Client: The target is a bacterial HicB family protein: MLKKYTLLYWQDGKWLVGRLRERSDVFSQGKTLSELESNIQEALSLMEDTDFENLPAGFKIKEMTVETQ

The starting binder is an antibody Fv, numbered sequentially along each chain: VH: EVQLVESGGGLVKPGGSLRLSCAASGFTISEDIMHWVRQAPGKGLEWVSSILLSGIIIYYADSVKGRFTISRDNSGNSLFLQMNSLRVEDTAVYYCARQNTNDDDDDDHYGLINWGQGTLVTVSS VL: QSVLTQTPSASGTPGQRVTISCSGSRSLIGNHDIYWFQQFPGAAPQLLIYRNNKRPSGVPARFSGSKSDTSASLAISGLRSEDEAHYYCAAWLQSVLELVFGGGTKVTVL

A model of the two together, with the target as the first chain:
């Protein structure tokens, strides 16, 4: 299943630097936008692989909506 | 010639702090990827941290997150590692390393890695 | 979990070919550039091979690197006594600026 993410990116010297709006812990860099996108995709995959490490077997997931100020 | 010289190692008790320095010459530290890599006595190499130009791209090994801080001083062409809350398992020779990021031509310089000589950190009561 | 596995030791006599292997997942080895480092006792590591199969200036041609999707190899042809050292492979994870090291292989020249 494909998910949409919002890439926030800018130029810093010779590098494009970017992070995901929806996952601020996912950031990376690249010499071109294509390289940055590829690196972000891998960084996101690495973070998703570790999201549930150190949790007991049988943990449960529930989405919740919270009001933010 | 690319050269890297580490300093600041020494003996420290658990829970203490130490700051390592790496003086660079033969290249501009702000343009390349800089790494800290450590090696415990009799053990293999372990990546610790990396920093890229701009100062906003920084990564840490899980074993040191929250305790170690990598930084650099571009005007002094130097790299640093601030180590807090030191543990016995942090005992190692600490190396700085430079990885070339210049890919403007087709020569084989892109990706080259140069190592310093290392500085020993001993964490012991 | 990203793990590179190296054979712990290898040996040969002068003039022989020695091959050192480095094993891992396709996502680790197949998708990333592999580096090799040489380390003599009491010394810092030195770059031997970068970007899978490239030799830096000054590294003798008897050292060569290659890889497949799940394995990387360093070959030493014409083994010499000065090649006795530890050899480390590493995968370069550009996305997170990480070097993932193998456990090292001690090469002994008999």
């Amino acid at each position: 299943m494909l998910k949409k993410y919002t890439l926030l990116y800018w130029q810093d010297g010779k590098w494009l630097v970017g992070r995901l709006r929806e996952r601020s812990d996912v950031f990376s860099q690249g010499k071109t936008l294509s390289e940055l996108e590829s690196n972000i995709q891998e960084a996101l995959s690495l973070m998703e692989d570790t999201d549930f490490e150190n949790l007991p077997a049988g943990f449960k997931i529930k989405e919740m909506t919270v009001e933010t100020q | 010639e690319v050269q890297l010289v580490e300093s600041g190692g020494g003996l420290v008790k658990p829970g203490g702090s130490l700051r390592l320095s790496c003086a660079a010459s033969g290249f501009t530290i702000s343009e390349d990827i800089m790494h800290w890599v450590r090696q415990a006595p009799g053990k293999g190499l372990e990546w610790v941290s990396s920093i890229l130009l701009s100062g906003i791209i920084i990564y840490y090994a899980d074993s040191v997150k929250g305790r170690f801080t990598i930084s650099r001083d571009n005007s002094g062409n130097s790299l640093f590692l601030q180590m807090n809350s030191l543990r016995v398992e942090d005992t190692a020779v600490y190396y700085c390393a430079r990885q070339n990021t210049n890919d403007d031509d087709d020569d084989d310089h892109y990706g080259l890695i140069n190592w310093g000589q290392g500085t020993l950190v001993t964490v012991s009561s | 979990q990203s793990v590179l596995t190296q054979t712990p030791s290898a040996s040969g006599t002068p003039g022989q070919r020695v091959t050192i292997s480095c094993s891992g997942s396709r996502s680790l080895i197949g998708n990333h550039d592999i580096y090799w480092f040489q380390q003599f006792p009491g010394a810092a590591p030195q770059l031997l091979i970068y970007r899978n199969n490239k030799r830096p200036s000054g590294v003798p041609a008897r050292f060569s690197g290659s890889k497949s999707d799940t394995s990387a190899s360093l070959a030493i042809s014409g083994l010499r006594s000065e090649d006795e050292a530890h050899y480390y492979c590493a995968a370069w994870l550009q996305s997170v600026l990480e070097l993932v090291f193998g456990g090292g292989t001690k090469v002994t020249v008999l």

Where does it sit?

Consultant: On target strands carrying W10, D12, W15, V17, R19 and F27 to G30, loop residues G13, K14 and K31, and helical residues E35, N39, E42, A43 and L46. All structures and outcomes here come from computation, not experiment. Each mutant is built on and compared with the reference, the best design so far.

Client: What does heavy-chain L52->F/I57->F/T101->D with light-chain V96->I do?

Consultant: In CDR-H2, L52 packs against target W15 and Q29, and I57 against V17 and Q29. T101 in CDR-H3 meets target W15 and K31, and V96 in CDR-L3 covers A43 and L46. Computed binding falls sharply. Heavy-chain D101 loses the backbone hydrogen bond to target K31, and the two new rings may fit poorly.

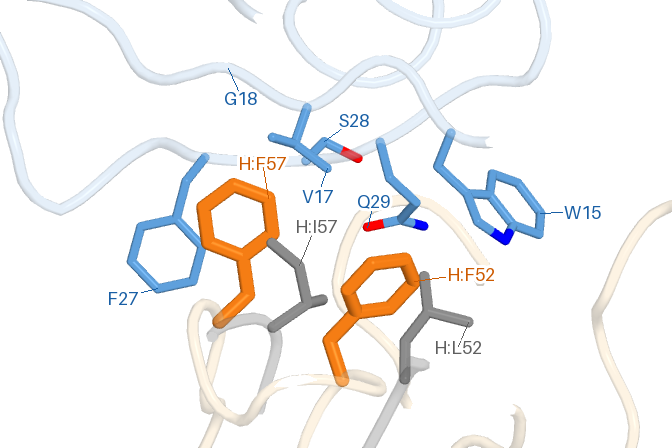
Heavy-chain I57->F/L52->F near target W15, V17, F27 and Q29, with old side chains gray, new ones orange and target residues blue. In every panel, a dashed line is a polar contact in that particular model; the description keeps to bonds found in a majority of the models.

Client: And heavy-chain L52->V with light-chain Q94->Y/S95->N?

Consultant: Besides shortening that leucine, this replaces hydrogen bonds from Q94 to target Q29 and E35, and from S95 to S28 and E42. It ranks far lower, with no reliable placement. The larger light-chain residues may disturb that network.

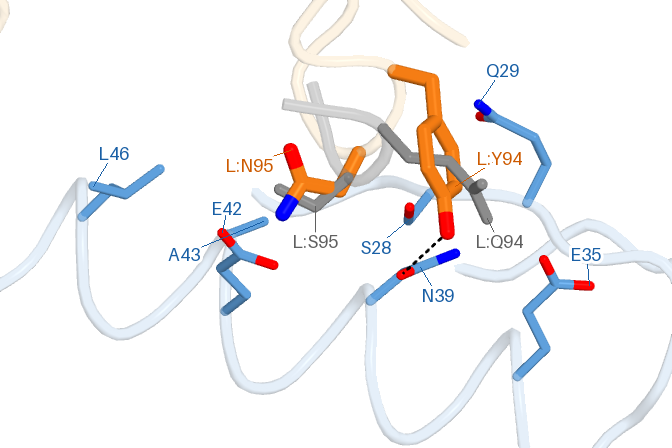
Light-chain S95->N/Q94->Y near target S28, Q29, E35 and E42.

Client: What about heavy-chain L52->F/L53->G/T101->D with light-chain V96->I?

Consultant: All three heavy-chain residues touch target W15, while V96 meets the helix. The mutant scores far below the reference and has no dependable pose. Glycine plausibly leaves the tryptophan less covered.

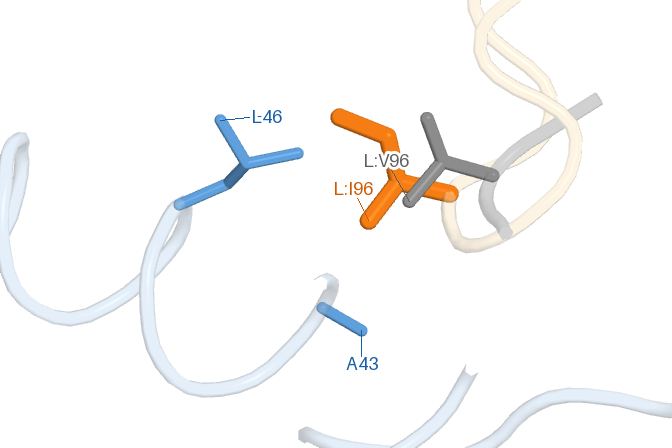
Light-chain V96->I beside target A43 and L46.

Client: Heavy-chain I58->L/Y59->N with light-chain V96->A?

Consultant: I58 grazes target F27, Y59 packs against it and hydrogen-bonds to its backbone, and V96 covers A43 and L46. A much weaker binder is expected. Its position is uncertain, but smaller side chains could thin both patches.

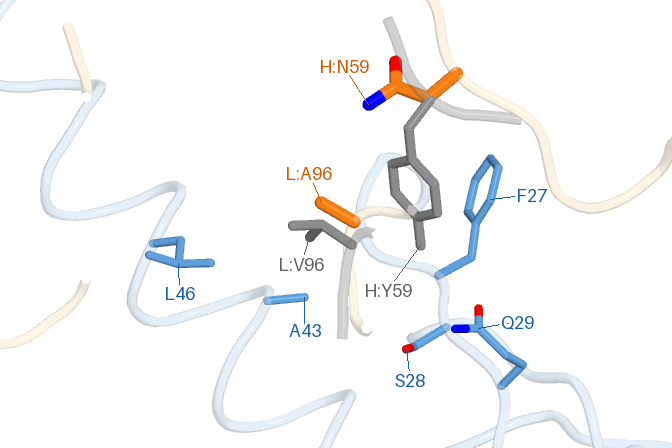
Heavy-chain Y59->N and light-chain V96->A near target F27, A43 and L46.

Client: How does heavy-chain I57->T/I58->V/D103->R fare?

Consultant: The isoleucines face the target strands, and D103 forms a salt bridge with target K31. The modelled interface deteriorates badly, leaving no trustworthy pose. Arginine could repel the lysine that aspartate attracts.

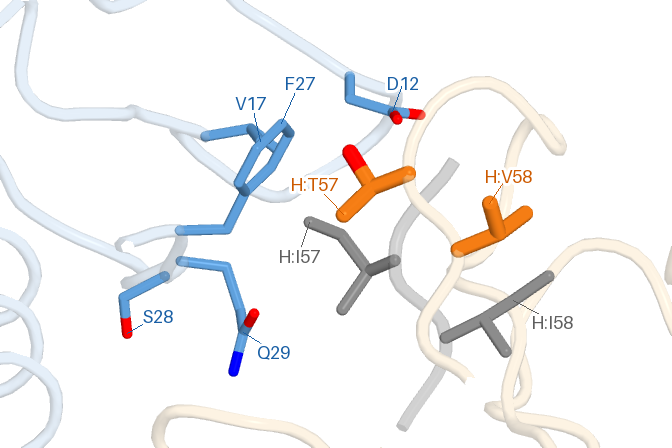
Heavy-chain I57->T/I58->V near target V17, F27 and Q29.

Client: And heavy-chain I57->P/T101->S with light-chain L93->R?

Consultant: I57 contacts target V17 and Q29, T101 contacts W15 and K31, and L93 only brushes E42. Computed binding goes up, making this the reference. P57 lies against target V17 and F27, S101 hydrogen-bonds to W15, and R93 reaches E42 and L46. Arginine's long, positive side chain may suit that acidic, partly nonpolar helix, though credit is shared.

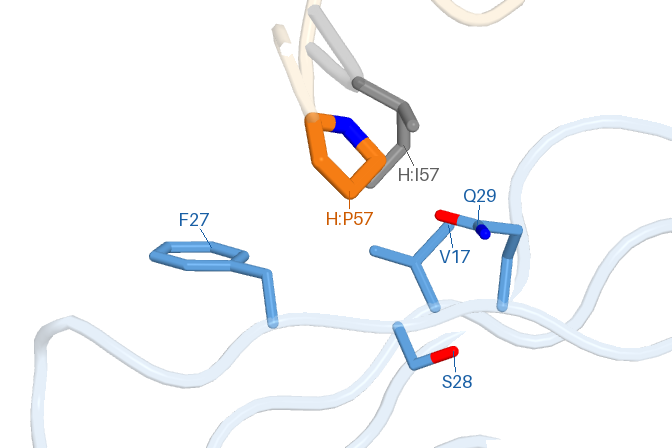
Heavy-chain I57->P beside target V17, F27, S28 and Q29.

Client: What if heavy-chain P57->I/S101->T comes with light-chain Q94->L?

Consultant: That reverses both heavy-chain changes and replaces a glutamine touching target W15, Q29 and E35. The ranking is essentially unchanged, so the reference stays. L94 keeps the backbone bond to target Q29 and packs against E35, suggesting that glutamine's side-chain bond is dispensable.

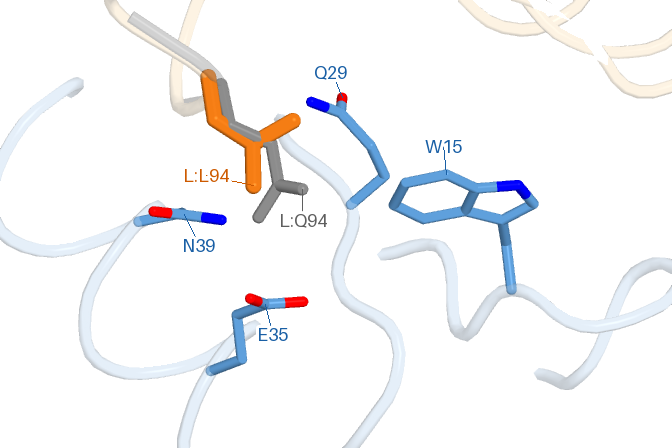
Light-chain Q94->L near target W15, Q29, E35 and N39.

Client: Heavy-chain I56->F/H109->V/L112->P?

Consultant: I56 rests on target F27; the other two, in CDR-H3, make no lasting contact. The modelled interface improves, and all three mutations carry forward. F56 spans target W10, V17 and F27, a nonpolar patch that probably welcomes a ring. V109 gains a backbone bond to target K31, while P112 makes no steady contact.

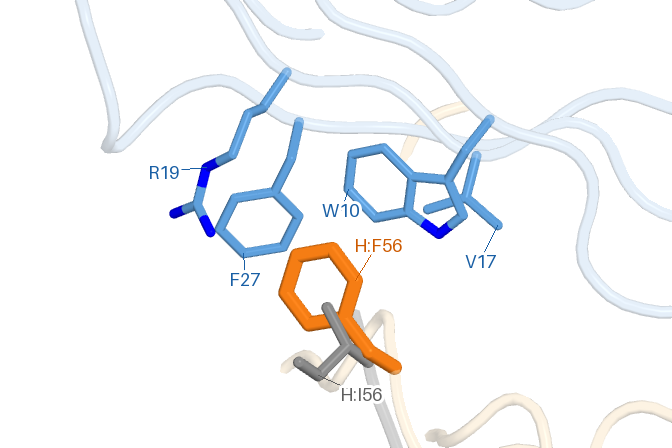
Heavy-chain I56->F beside target W10, V17, R19 and F27.

Client: What about heavy-chain F56->Y/V109->W/Y110->E with light-chain L97->Y?

Consultant: F56 and V109 hold those contacts, Y110 packs against target W15 and K31 and hydrogen-bonds to E35, and L97 touches Q29. This ranks far lower, without a convincing pose. One suspect is glutamate replacing a ring beside acidic target E35.

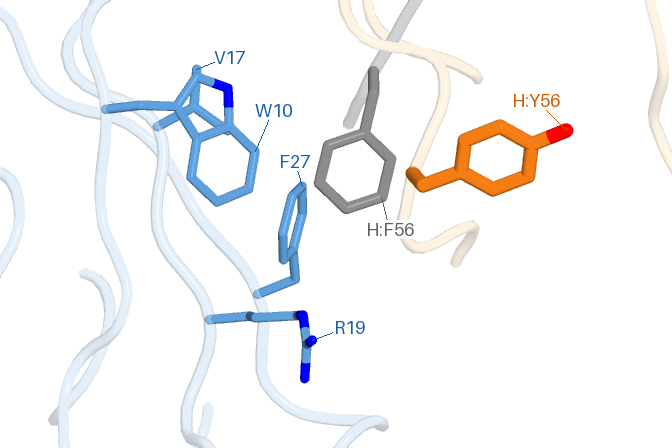
Heavy-chain F56->Y near target W10, V17, R19 and F27.

Client: And heavy-chain G55->N/S101->D/N102->D with light-chain R93->L?

Consultant: G55 has no stable partner, S101 meets target K14, W15 and K31, N102 grazes K31, and R93 lies on the helix. It scores level with the reference, which stays. Neither aspartate forms a salt bridge and L93 hardly touches the target, though new CDR-H2 contacts may compensate.

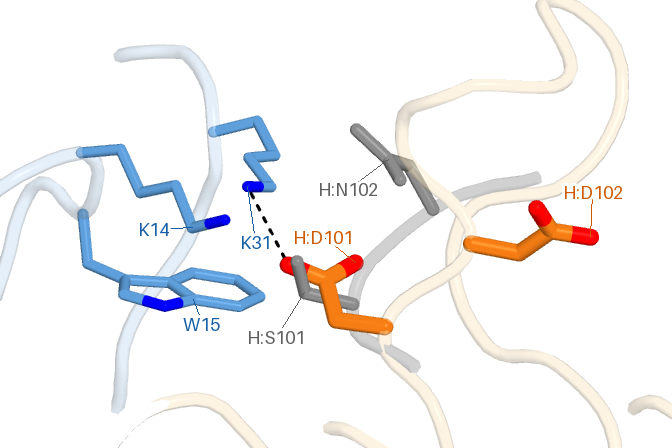
Heavy-chain S101->D/N102->D near target K14, W15 and K31.

Client: Heavy-chain I33->E/Y59->L/V109->F?

Consultant: I33 in CDR-H1 touches target W15, Y59 holds F27 and Q29, and V109 bonds to K31. Computed binding drops steeply, and the pose is unresolved. Leucine lacks tyrosine's hydroxyl, and a charge may be unwelcome against the tryptophan.

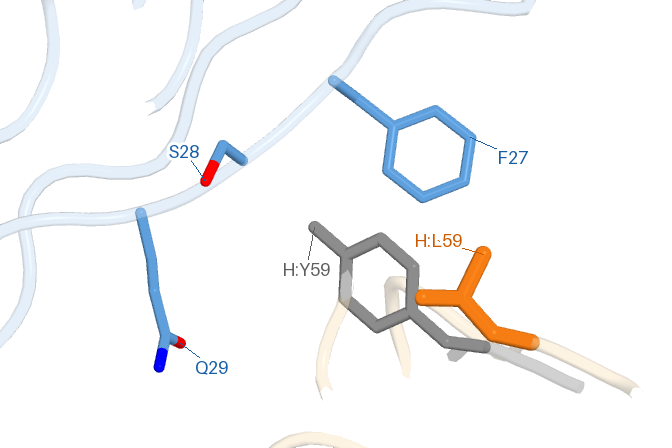
Heavy-chain Y59->L near target F27, S28 and Q29.

Client: How about heavy-chain N102->D/Y110->R with light-chain R93->L?

Consultant: N102 skims target K31, Y110 engages W15, K31 and E35, and R93 meets E42 and L46. This mutant ranks lower. D102 gains a salt bridge to target K14, but R110 has no steady contact. The other two mutations appeared in a neutral mutant, so suspicion falls on losing the tyrosine.

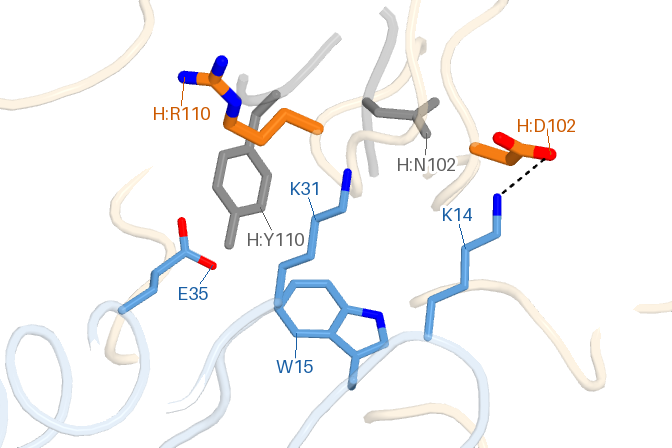
Heavy-chain Y110->R/N102->D near target K14, W15, K31 and E35.

Client: Heavy-chain S101->G with light-chain S95->D/L97->T?

Consultant: S101 hydrogen-bonds to target K14 and K31, S95 bonds to S28 and E42, and L97 packs against Q29. The modelled interface deteriorates severely. T97 bonds to target Q29, but G101 retains almost no contact, and D95 puts a probably repulsive charge beside E42.

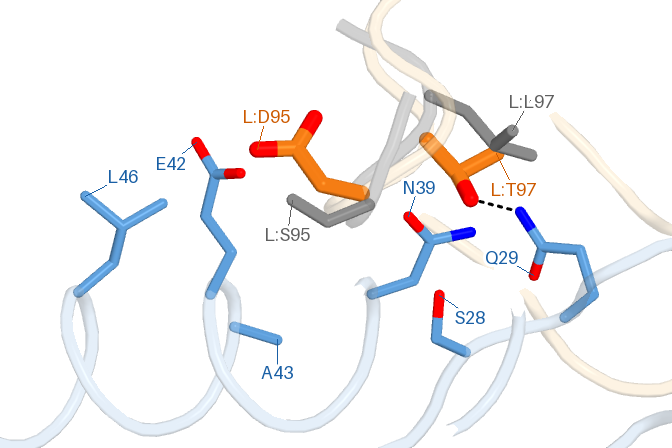
Light-chain S95->D/L97->T near target S28, Q29, N39 and E42.

Client: And heavy-chain S54->L/S101->V/N102->Q/Y110->K?

Consultant: S54 hydrogen-bonds to target D12; the others sit around K14, W15, K31 and E35. It scores far below the reference. Q102 bonds to target K14, but L54 merely packs against D12 and K110 makes no lasting contact. Those losses likely outweigh the gain.

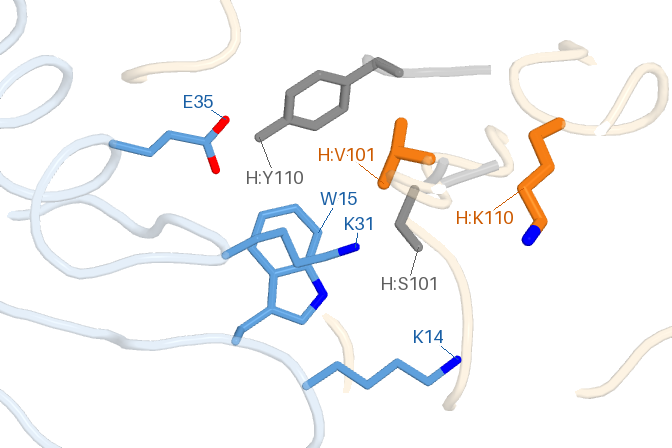
Heavy-chain S101->V/Y110->K near target K14, W15, K31 and E35.

Client: What of heavy-chain S54->P/Y59->R with light-chain S95->G?

Consultant: These residues hydrogen-bond to target D12, to F27 and Q29, and to S28 and E42, respectively. The prediction is a far weaker binder with no settled placement. Removing three hydroxyls together may cost too many polar contacts.

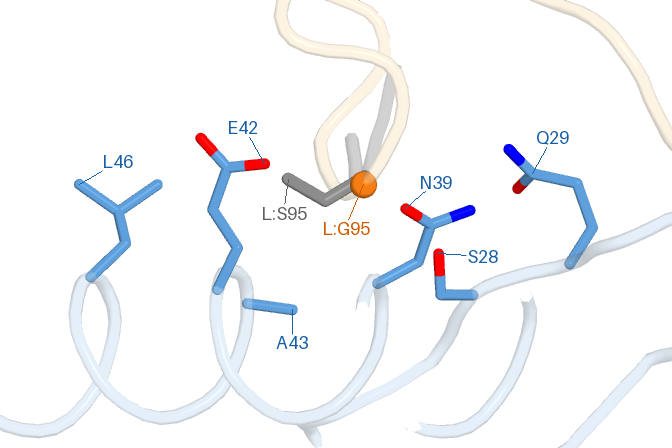
Light-chain S95->G near target S28, N39 and E42.

Client: Heavy-chain Q99->H/N100->D/S101->D with light-chain V96->I?

Consultant: Q99 and N100 lack steady contacts, S101 meets target K14, W15 and K31, and V96 faces the helix. This ranks higher and becomes the reference. D100 forms a salt bridge with target K14, and D101 with K31 while bonding to both lysines through the backbone. I96 touches target L46; H99 has no steady partner. Charge pairing probably helps, but depends on context, since earlier D101 mutants ranked level or far lower.

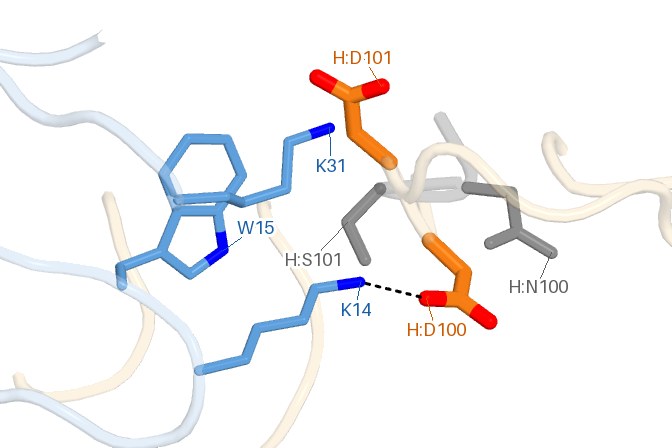
Heavy-chain S101->D/N100->D near target K14, W15 and K31.

Client: And heavy-chain L52->I/L53->E/Y59->R?

Consultant: L52 packs against target W15 and Q29, L53 against D12 and W15, and Y59 holds F27 and Q29. Computed binding goes down. I52 keeps its contacts and E53 hydrogen-bonds to target W15, but R59 loses Q29. That loss, or an acid near target D12, could be responsible.

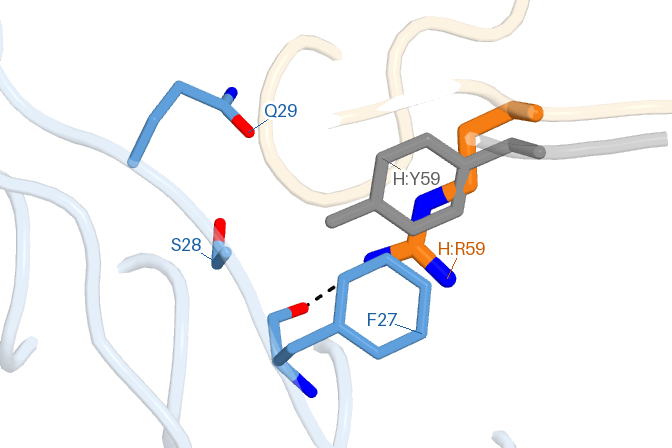
Heavy-chain Y59->R beside target F27, S28 and Q29.

Client: Which design is best overall?

Consultant: The one with heavy-chain I56->F/I57->P/Q99->H/N100->D/T101->D/H109->V/L112->P and light-chain L93->R/V96->I. It ranks far above the start, with a confidently predicted interface: VH: EVQLVESGGGLVKPGGSLRLSCAASGFTISEDIMHWVRQAPGKGLEWVSSILLSGFPIYYADSVKGRFTISRDNSGNSLFLQMNSLRVEDTAVYYCARHDDNDDDDDDVYGPINWGQGTLVTVSS VL: QSVLTQTPSASGTPGQRVTISCSGSRSLIGNHDIYWFQQFPGAAPQLLIYRNNKRPSGVPARFSGSKSDTSASLAISGLRSEDEAHYYCAAWRQSILELVFGGGTKVTVL

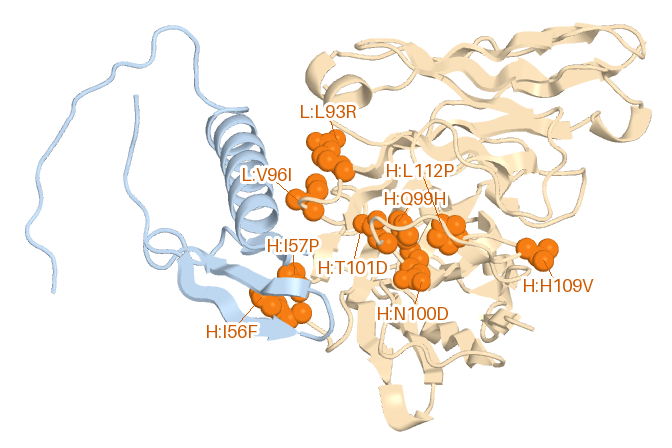
The whole final complex, with the target pale blue, the binder pale orange and side chains differing from the start as orange spheres.

Client: So what does this target want?

Consultant: The predictions favor nonpolar cover on its strands: heavy-chain I33, L52 and L53 around target W15, F56 and P57 over V17 and F27, and Y59 packing and hydrogen-bonding at F27 and Q29. They favor heavy-chain aspartates at 100, 101 and 103 for target K14 and K31, and small hydroxyl side chains, heavy-chain S54 and light-chain S95, for target D12 and E42. Light-chain R93 and I96 cover the helix at target L46.

Avoid like charges facing target K31 or E42, and be wary of replacing heavy-chain L52, Y59 or Y110, or light-chain S95. Every mutant that replaces one ranks lower, although mutations always come in groups, so each position's role remains an inference.